# Nanobody replacements against an Exiguobacterium NAD(P)-binding domain-containing protein

Target sequence: MRLLERLLEDGHDVRLLSRREVEPRDRLMVIIGDATDADAIAETVKSADVVMSALGTDKQDVLSRFTPLIISTMQAAGITRILTVGTAGILQAHDSDHYRFETRESKRSMTTAAEDHARAYELLDASPLDYTIVCPTQLIEDASVGNIVITADVLGTQNSGPISRDDVAELVIQAWENNSYRRHRVGITTES

Starting nanobody (both chains numbered sequentially): QVQLQESGGGSVQPGGSLTLSCAASGYNRLIQGNGWFRQAPGKENEGVAAIGVRDGSTTYADSVKGRFTISRDNAKDTVYLRMNSLKPEDTAIYYCASSLALRFSARTFDYWGQGTQVTVSS

This is the structural model for those sequences.
């Protein structure tokens, strides 16, 4: 929702795919549907300049099912720019070409969520789309504490901490505005 | 969106000094690095100095080492370029820039100011 609020405040026209009804707002068109419903996706993407997704994993495969659909829909519509929110677990590990979630750099014991995100990344990278995947560490509602570290493809510190949802949403916006990090994962975290 | 505004340009005699300032406004807490660039008449834009926000590390073009100092005031979100021992070849439009990433390769900066003229002549 932080991303939606910012886009509307900036005066953009937004088409939002949602499973639930959303309060009516100026410049907002809500498409009720599921992220795995190709017709709902096509209606949402119609005439868009950019696609943004903060879709989370169901810790199974929702991103793996959604990602091929959004890729094919965007290609058919001639839309090339997509920005998504992933997880720090799918960044490249410092000492290898493995994902962080596959190494001791990550303290997560459960990998099913990270595996769904990794599959989505692999599908996007195999596509011709101009993707950016913003990969945060633990999200918090409060303001970030410490220095914010932003790094292409890797997590830029070993002393990472939580990152605010506002800073993650703002990175998505600024990366879009500057056409930055095209075809990259982007780690965002704090360092105390 | 980040906006950058340079100030402090002007005319000075050879051997003189100037300090340029670059004030940032907007959502600038994501900025990872700052730089100064310059473009002299008939020449390509060249990097002058850069500073990392996180670690304060600095890099300078060989032509300005020992004469120019880049610094940053985090409380004011302002970057400075102190220029000493100015030479006529330092005459250029100077641009402040900032980046969402300070990477190890030649990364282009994301936000740019409008530029401020520095003229060194007798």

All structures here are computed, so every effect on binding is a prediction rather than a measurement.

## CDR1, CDR2 and the start of CDR3

In round 1, L30M+R103N is predicted to reduce affinity sharply compared with the parent, here the starting nanobody. Binder L30, in CDR1, lies between target strand residues I148 and I150 and helix residues D167, E170 and L171, while CDR3's R103 has no lasting contact. The variant cannot be placed reliably on the target. Flexible methionine may fill leucine's site poorly, but neither replacement is tested alone.

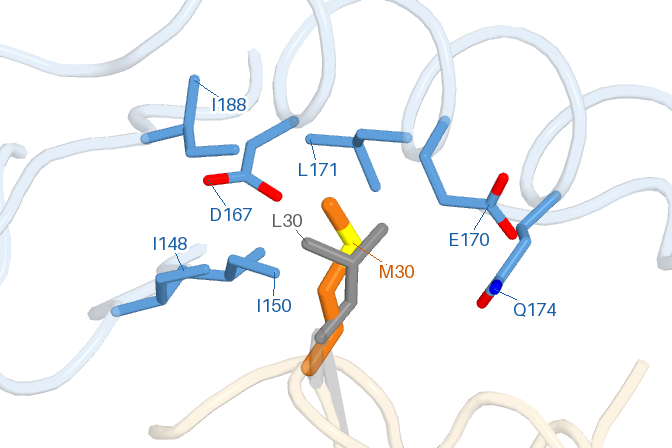
L30M near target I148, I150, D167, E170 and L171, with the old side chain gray, the new one orange and target residues blue. Dashes in these pictures mark polar contacts in a single prediction; some don't hold up in repeat predictions, and the text doesn't count them.

The L100Y variant of round 2 is predicted to bind far less tightly than the parent. In CDR3, L100 rests against target Q174 and Y181 and hydrogen-bonds to Y181 through its backbone. Tyrosine leaves the binding geometry uncertain, perhaps because its ring is too large for this spot.

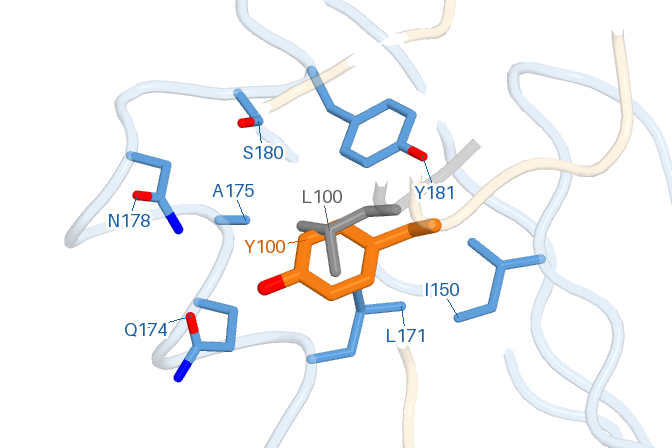
L100Y beside target Q174, N178, S180 and Y181.

For R54N, in round 3, the prediction is improved binding. CDR2's arginine touches target V149, hydrogen-bonds to the G156 backbone and forms a salt bridge with E191. Asparagine instead meets target N147 and hydrogen-bonds to the I148 backbone, while binder L100 loses its packing against Y181. A short amide at the strand's edge may be worth more than a long side chain's ion pair. R54N is carried forward.

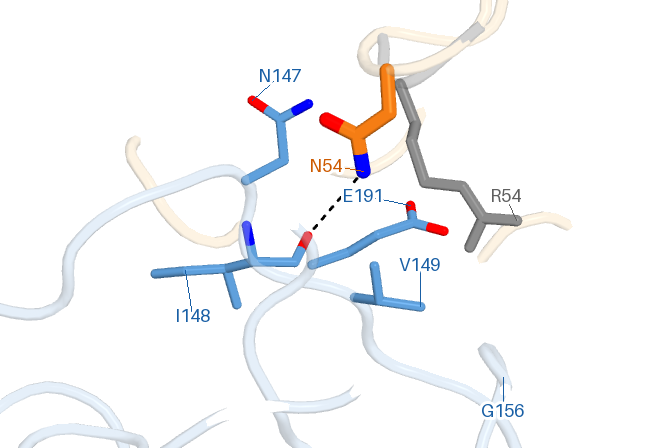
R54N among target N147, I148, V149, G156 and E191.

Round 4 models R29K+L30F, which gives severely impaired binding. Binder R29 lies against target I148 and forms a salt bridge with D167, next to the L30 site. Lysine keeps the charge and phenylalanine the hydrophobicity, yet no dependable complex emerges.

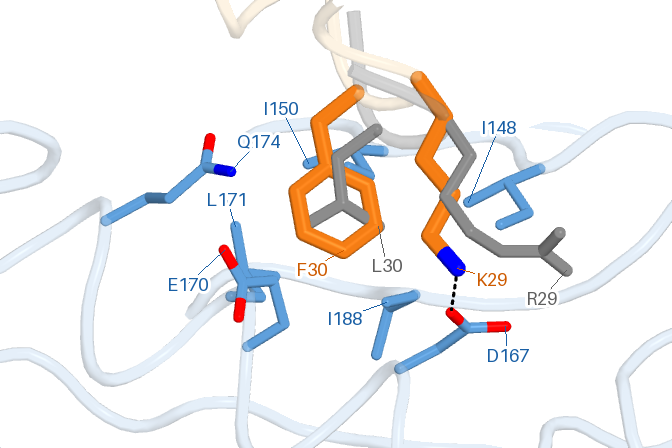
R29K+L30F near target I148, I150, D167, E170 and L171.

With L30F alone, in round 5, binding is likely to be much poorer. Leucine's contacts with the target strand and helix give way to an unresolved placement, suggesting that a rigid ring does not fit between them. This replacement suffices to explain round 4, so the effect of R29K remains unknown.

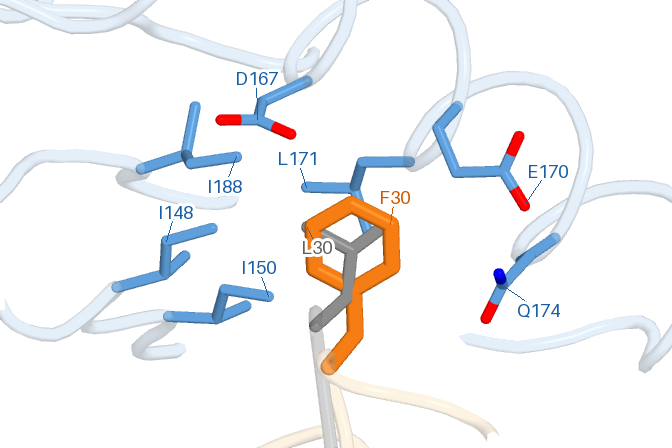
L30F among target I148, I150, D167, E170 and L171.

Predicted affinity after R29S+N54F, in round 6, stands far below the parent's. Serine cannot make R29's salt bridge to target D167, and phenylalanine has no side-chain donor for the target I148 backbone. Either loss could matter, and the model finds no trustworthy arrangement that would help separate them.

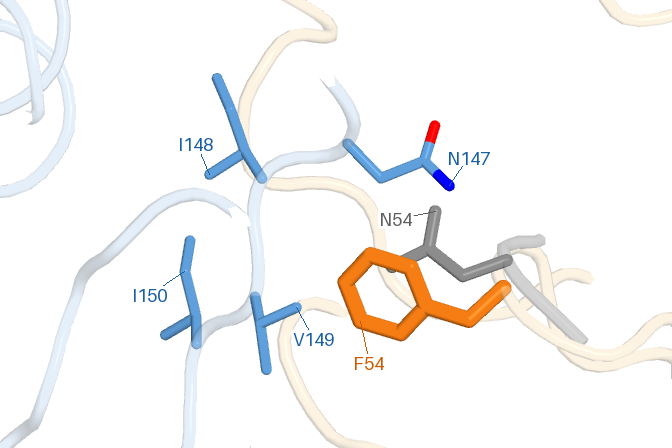
N54F, with the variant laid onto the parent's pose, beside target N147, I148, V149 and I150.

## CDR3 along the target strand

In round 7, A101V+R103Q is predicted to enhance affinity greatly over the parent. Where A101 reaches only target Y181, valine also covers I150 and T151. Glutamine turns the previously unengaged position 103 into a contact with target T151 and A152, including a hydrogen bond to the A152 backbone. Between them, binder L102 gains a backbone-to-backbone hydrogen bond with target I150.

Elsewhere, binder L100 trades its backbone hydrogen bond to target Y181 for packing against it. Binder D110 gains a hydrogen bond to Y181 but leaves target N178, and R29 keeps its salt bridge while losing other contact with D167. Added nonpolar contact and backbone pairing plausibly seat CDR3 more firmly, though the credit cannot be divided. Both replacements join R54N in the parent.

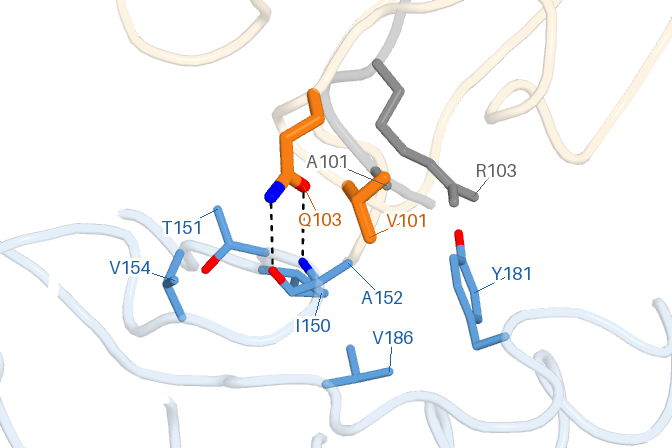
A101V+R103Q against target I150, T151, A152 and Y181.

The T108L variant of round 8 is expected to bind less tightly than this parent. CDR3's threonine only grazes target Y181, whereas leucine presses against both Y181 and A152. Meanwhile, binder N54 loses its hydrogen bond to target I148 and CDR1 shifts: Y27 leaves target D167 and E170, while N28 and R29 engage E170 and R29 bonds to the D166 backbone. The local gain may be outweighed by these distant changes.

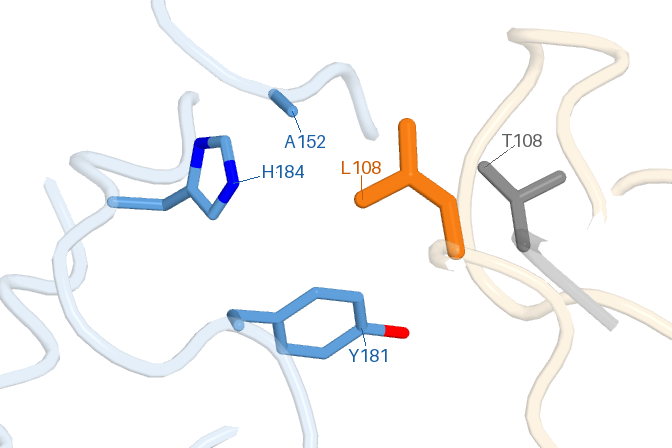
T108L near target A152, Y181 and H184.

Round 9's L102A leaves predicted binding essentially unaffected. Alanine gives up leucine's contacts with target V149 and T151 but retains the backbone hydrogen bond to I150. The main chain therefore seems to matter more here than the side chain. The parent keeps L102.

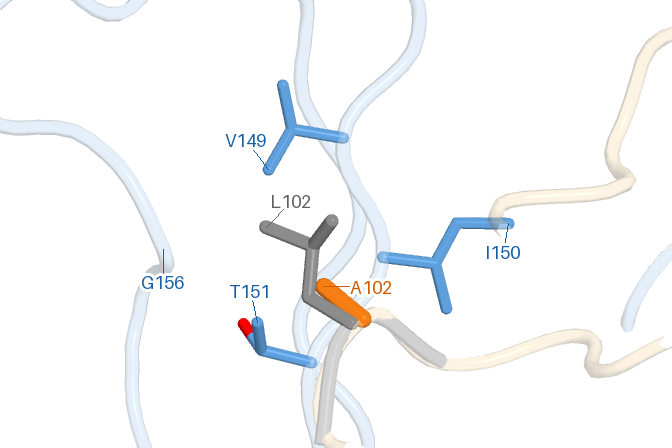
L102A beside target V149, I150, T151 and G156.

Modeling L102A+T108L in round 10 gives roughly unaltered binding, and the parent stays. A102 keeps its backbone bond to target I150, and L108 touches target Y181 without reaching A152. CDR1 shifts much as in round 8, and binder L100 loses Y181. N54 keeps its hydrogen bond this time, which may be why T108L carries no evident cost.

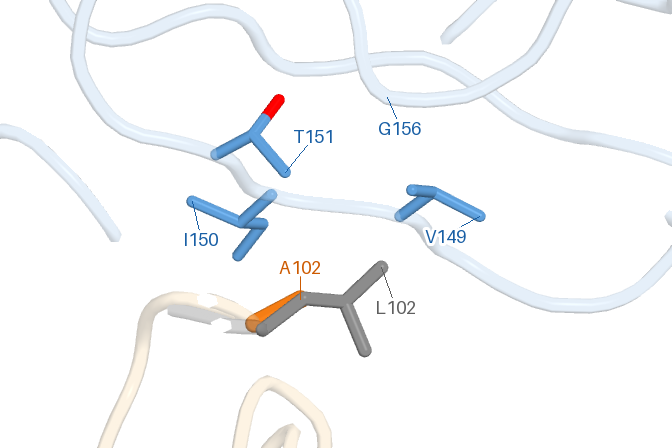
L102A along target V149, I150, T151 and G156.

## The interface margins and both CDR1 and CDR3 anchors

If N34K is made, as in round 11, binding is likely to be far poorer. N34, in CDR1, has no persistent target contact, yet the lysine variant has no credible binding mode. Contacts do not explain this, although a long, charged side chain might disturb the nanobody's own loop packing.

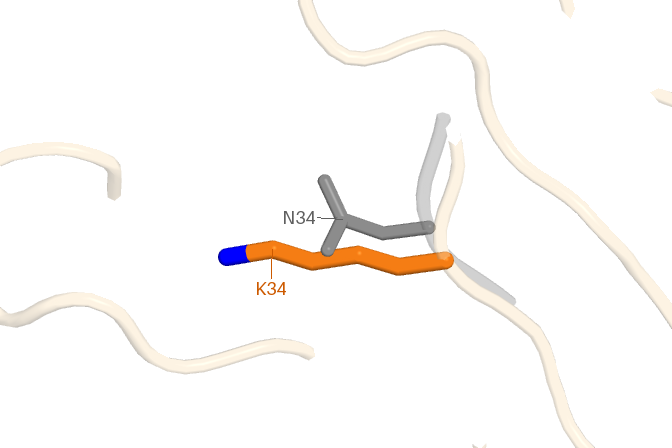
N34K, with no target residue close enough to be drawn.

Computed affinity after S105R+T108L, in round 12, stands about level with the parent's, and neither replacement is kept. CDR3 position 105 makes no stable target contact as serine or arginine. L108 meets target Y181, binder L100 loses it, and CDR1 shifts again. As in round 10, the N54 hydrogen bond survives and L108 does not reach target A152.

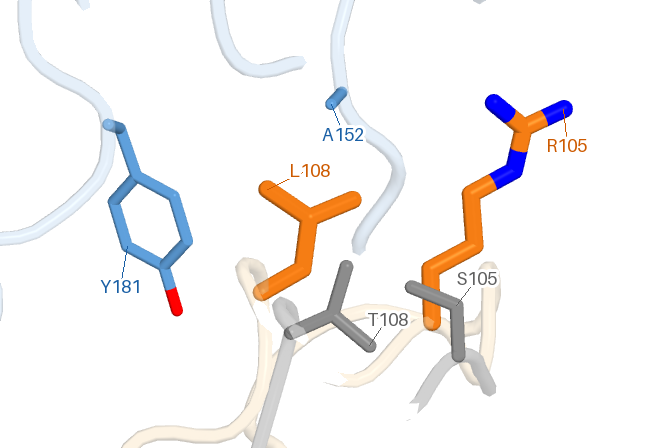
S105R+T108L near target A152 and Y181.

In round 13, D110K is predicted to reduce affinity drastically compared with the parent. This CDR3 aspartate hydrogen-bonds to target loop residues S180 and Y181. Lysine substitutes a long, positive donor for a short, negative acceptor, which probably breaks those bonds, and the model cannot settle on a complex.

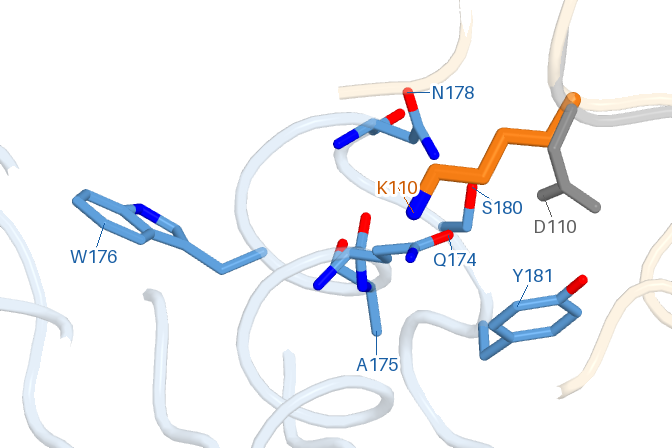
D110K, with the variant laid onto the parent's pose, near target N178, S180 and Y181.

The G33L+L102A variant of round 14 is predicted to bind about as tightly as the parent, which is retained. CDR1 position 33 has no consistent target contact before or after, and A102 again holds the backbone bond to target I150. The CDR1 shift and L100's loss of target Y181 recur without T108L, so neither is specific to that replacement or necessarily costly.

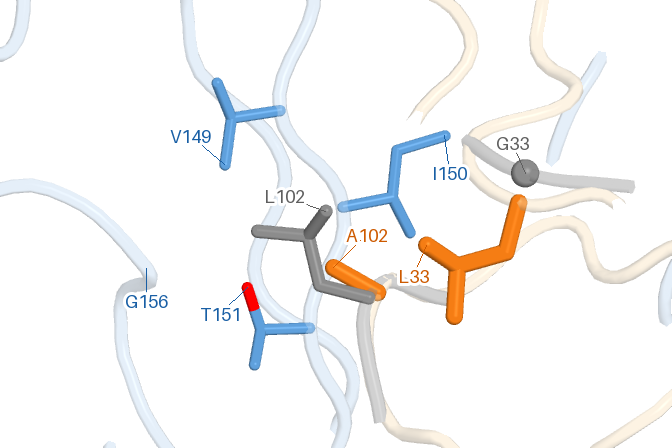
G33L+L102A near target V149, I150, T151 and G156.

For L30F+L102F, in round 15, the prediction is much poorer binding. Rings replace the leucine between the target strand and helix and the leucine over target V149 and T151, and the variant has no well-defined position on the target. L30F does this alone, so little can be inferred about L102F.

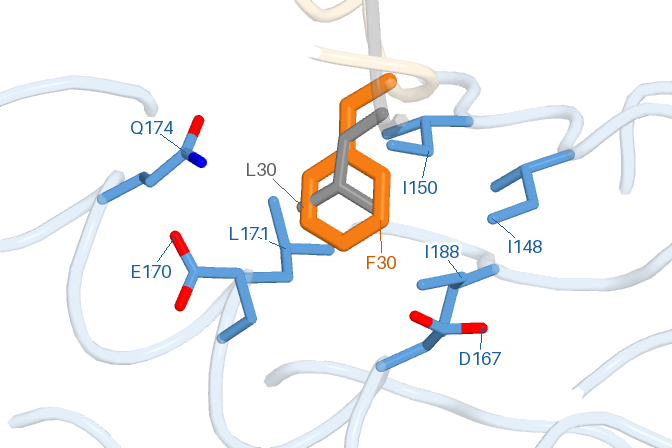
L30F near target I148, I150, D167, E170 and L171.

## What the target wants from a binder

The best design overall carries R54N+A101V+R103Q. It is predicted to bind far better than the start, with moderate confidence in its modeled interface.

Final sequence: QVQLQESGGGSVQPGGSLTLSCAASGYNRLIQGNGWFRQAPGKENEGVAAIGVNDGSTTYADSVKGRFTISRDNAKDTVYLRMNSLKPEDTAIYYCASSLVLQFSARTFDYWGQGTQVTVSS

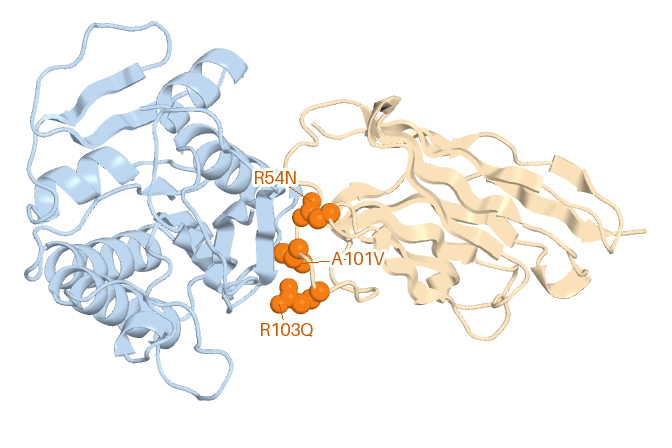
The final complex, with the target pale blue, the binder pale orange and side chains that differ from the start as orange spheres.

The predictions favor a binder that hydrogen-bonds along the backbone of the target strand from I148 to A152, using the amides of Q32, N54 and Q103 and the main chain of position 102, where alanine serves about as well as leucine. They also favor aliphatic side chains of moderate size: L30 between strand and helix, L100 against target Q174 and Y181, and V101 over target I150, T151 and Y181.

Polar contacts complete the modeled interface. Binder R29 pairs with target D167, and D110 bonds to target S180 and Y181. Binder Y27 and Y111, neither of which is replaced in any round, meet the target helix around Q174.

The predictions argue against phenylalanine at binder position 30, tyrosine at 100 and lysine at 34 or 110. Larger side chains at 33, 105 and 108 bring no predicted gain in the combinations tried, even where they add contact with the target.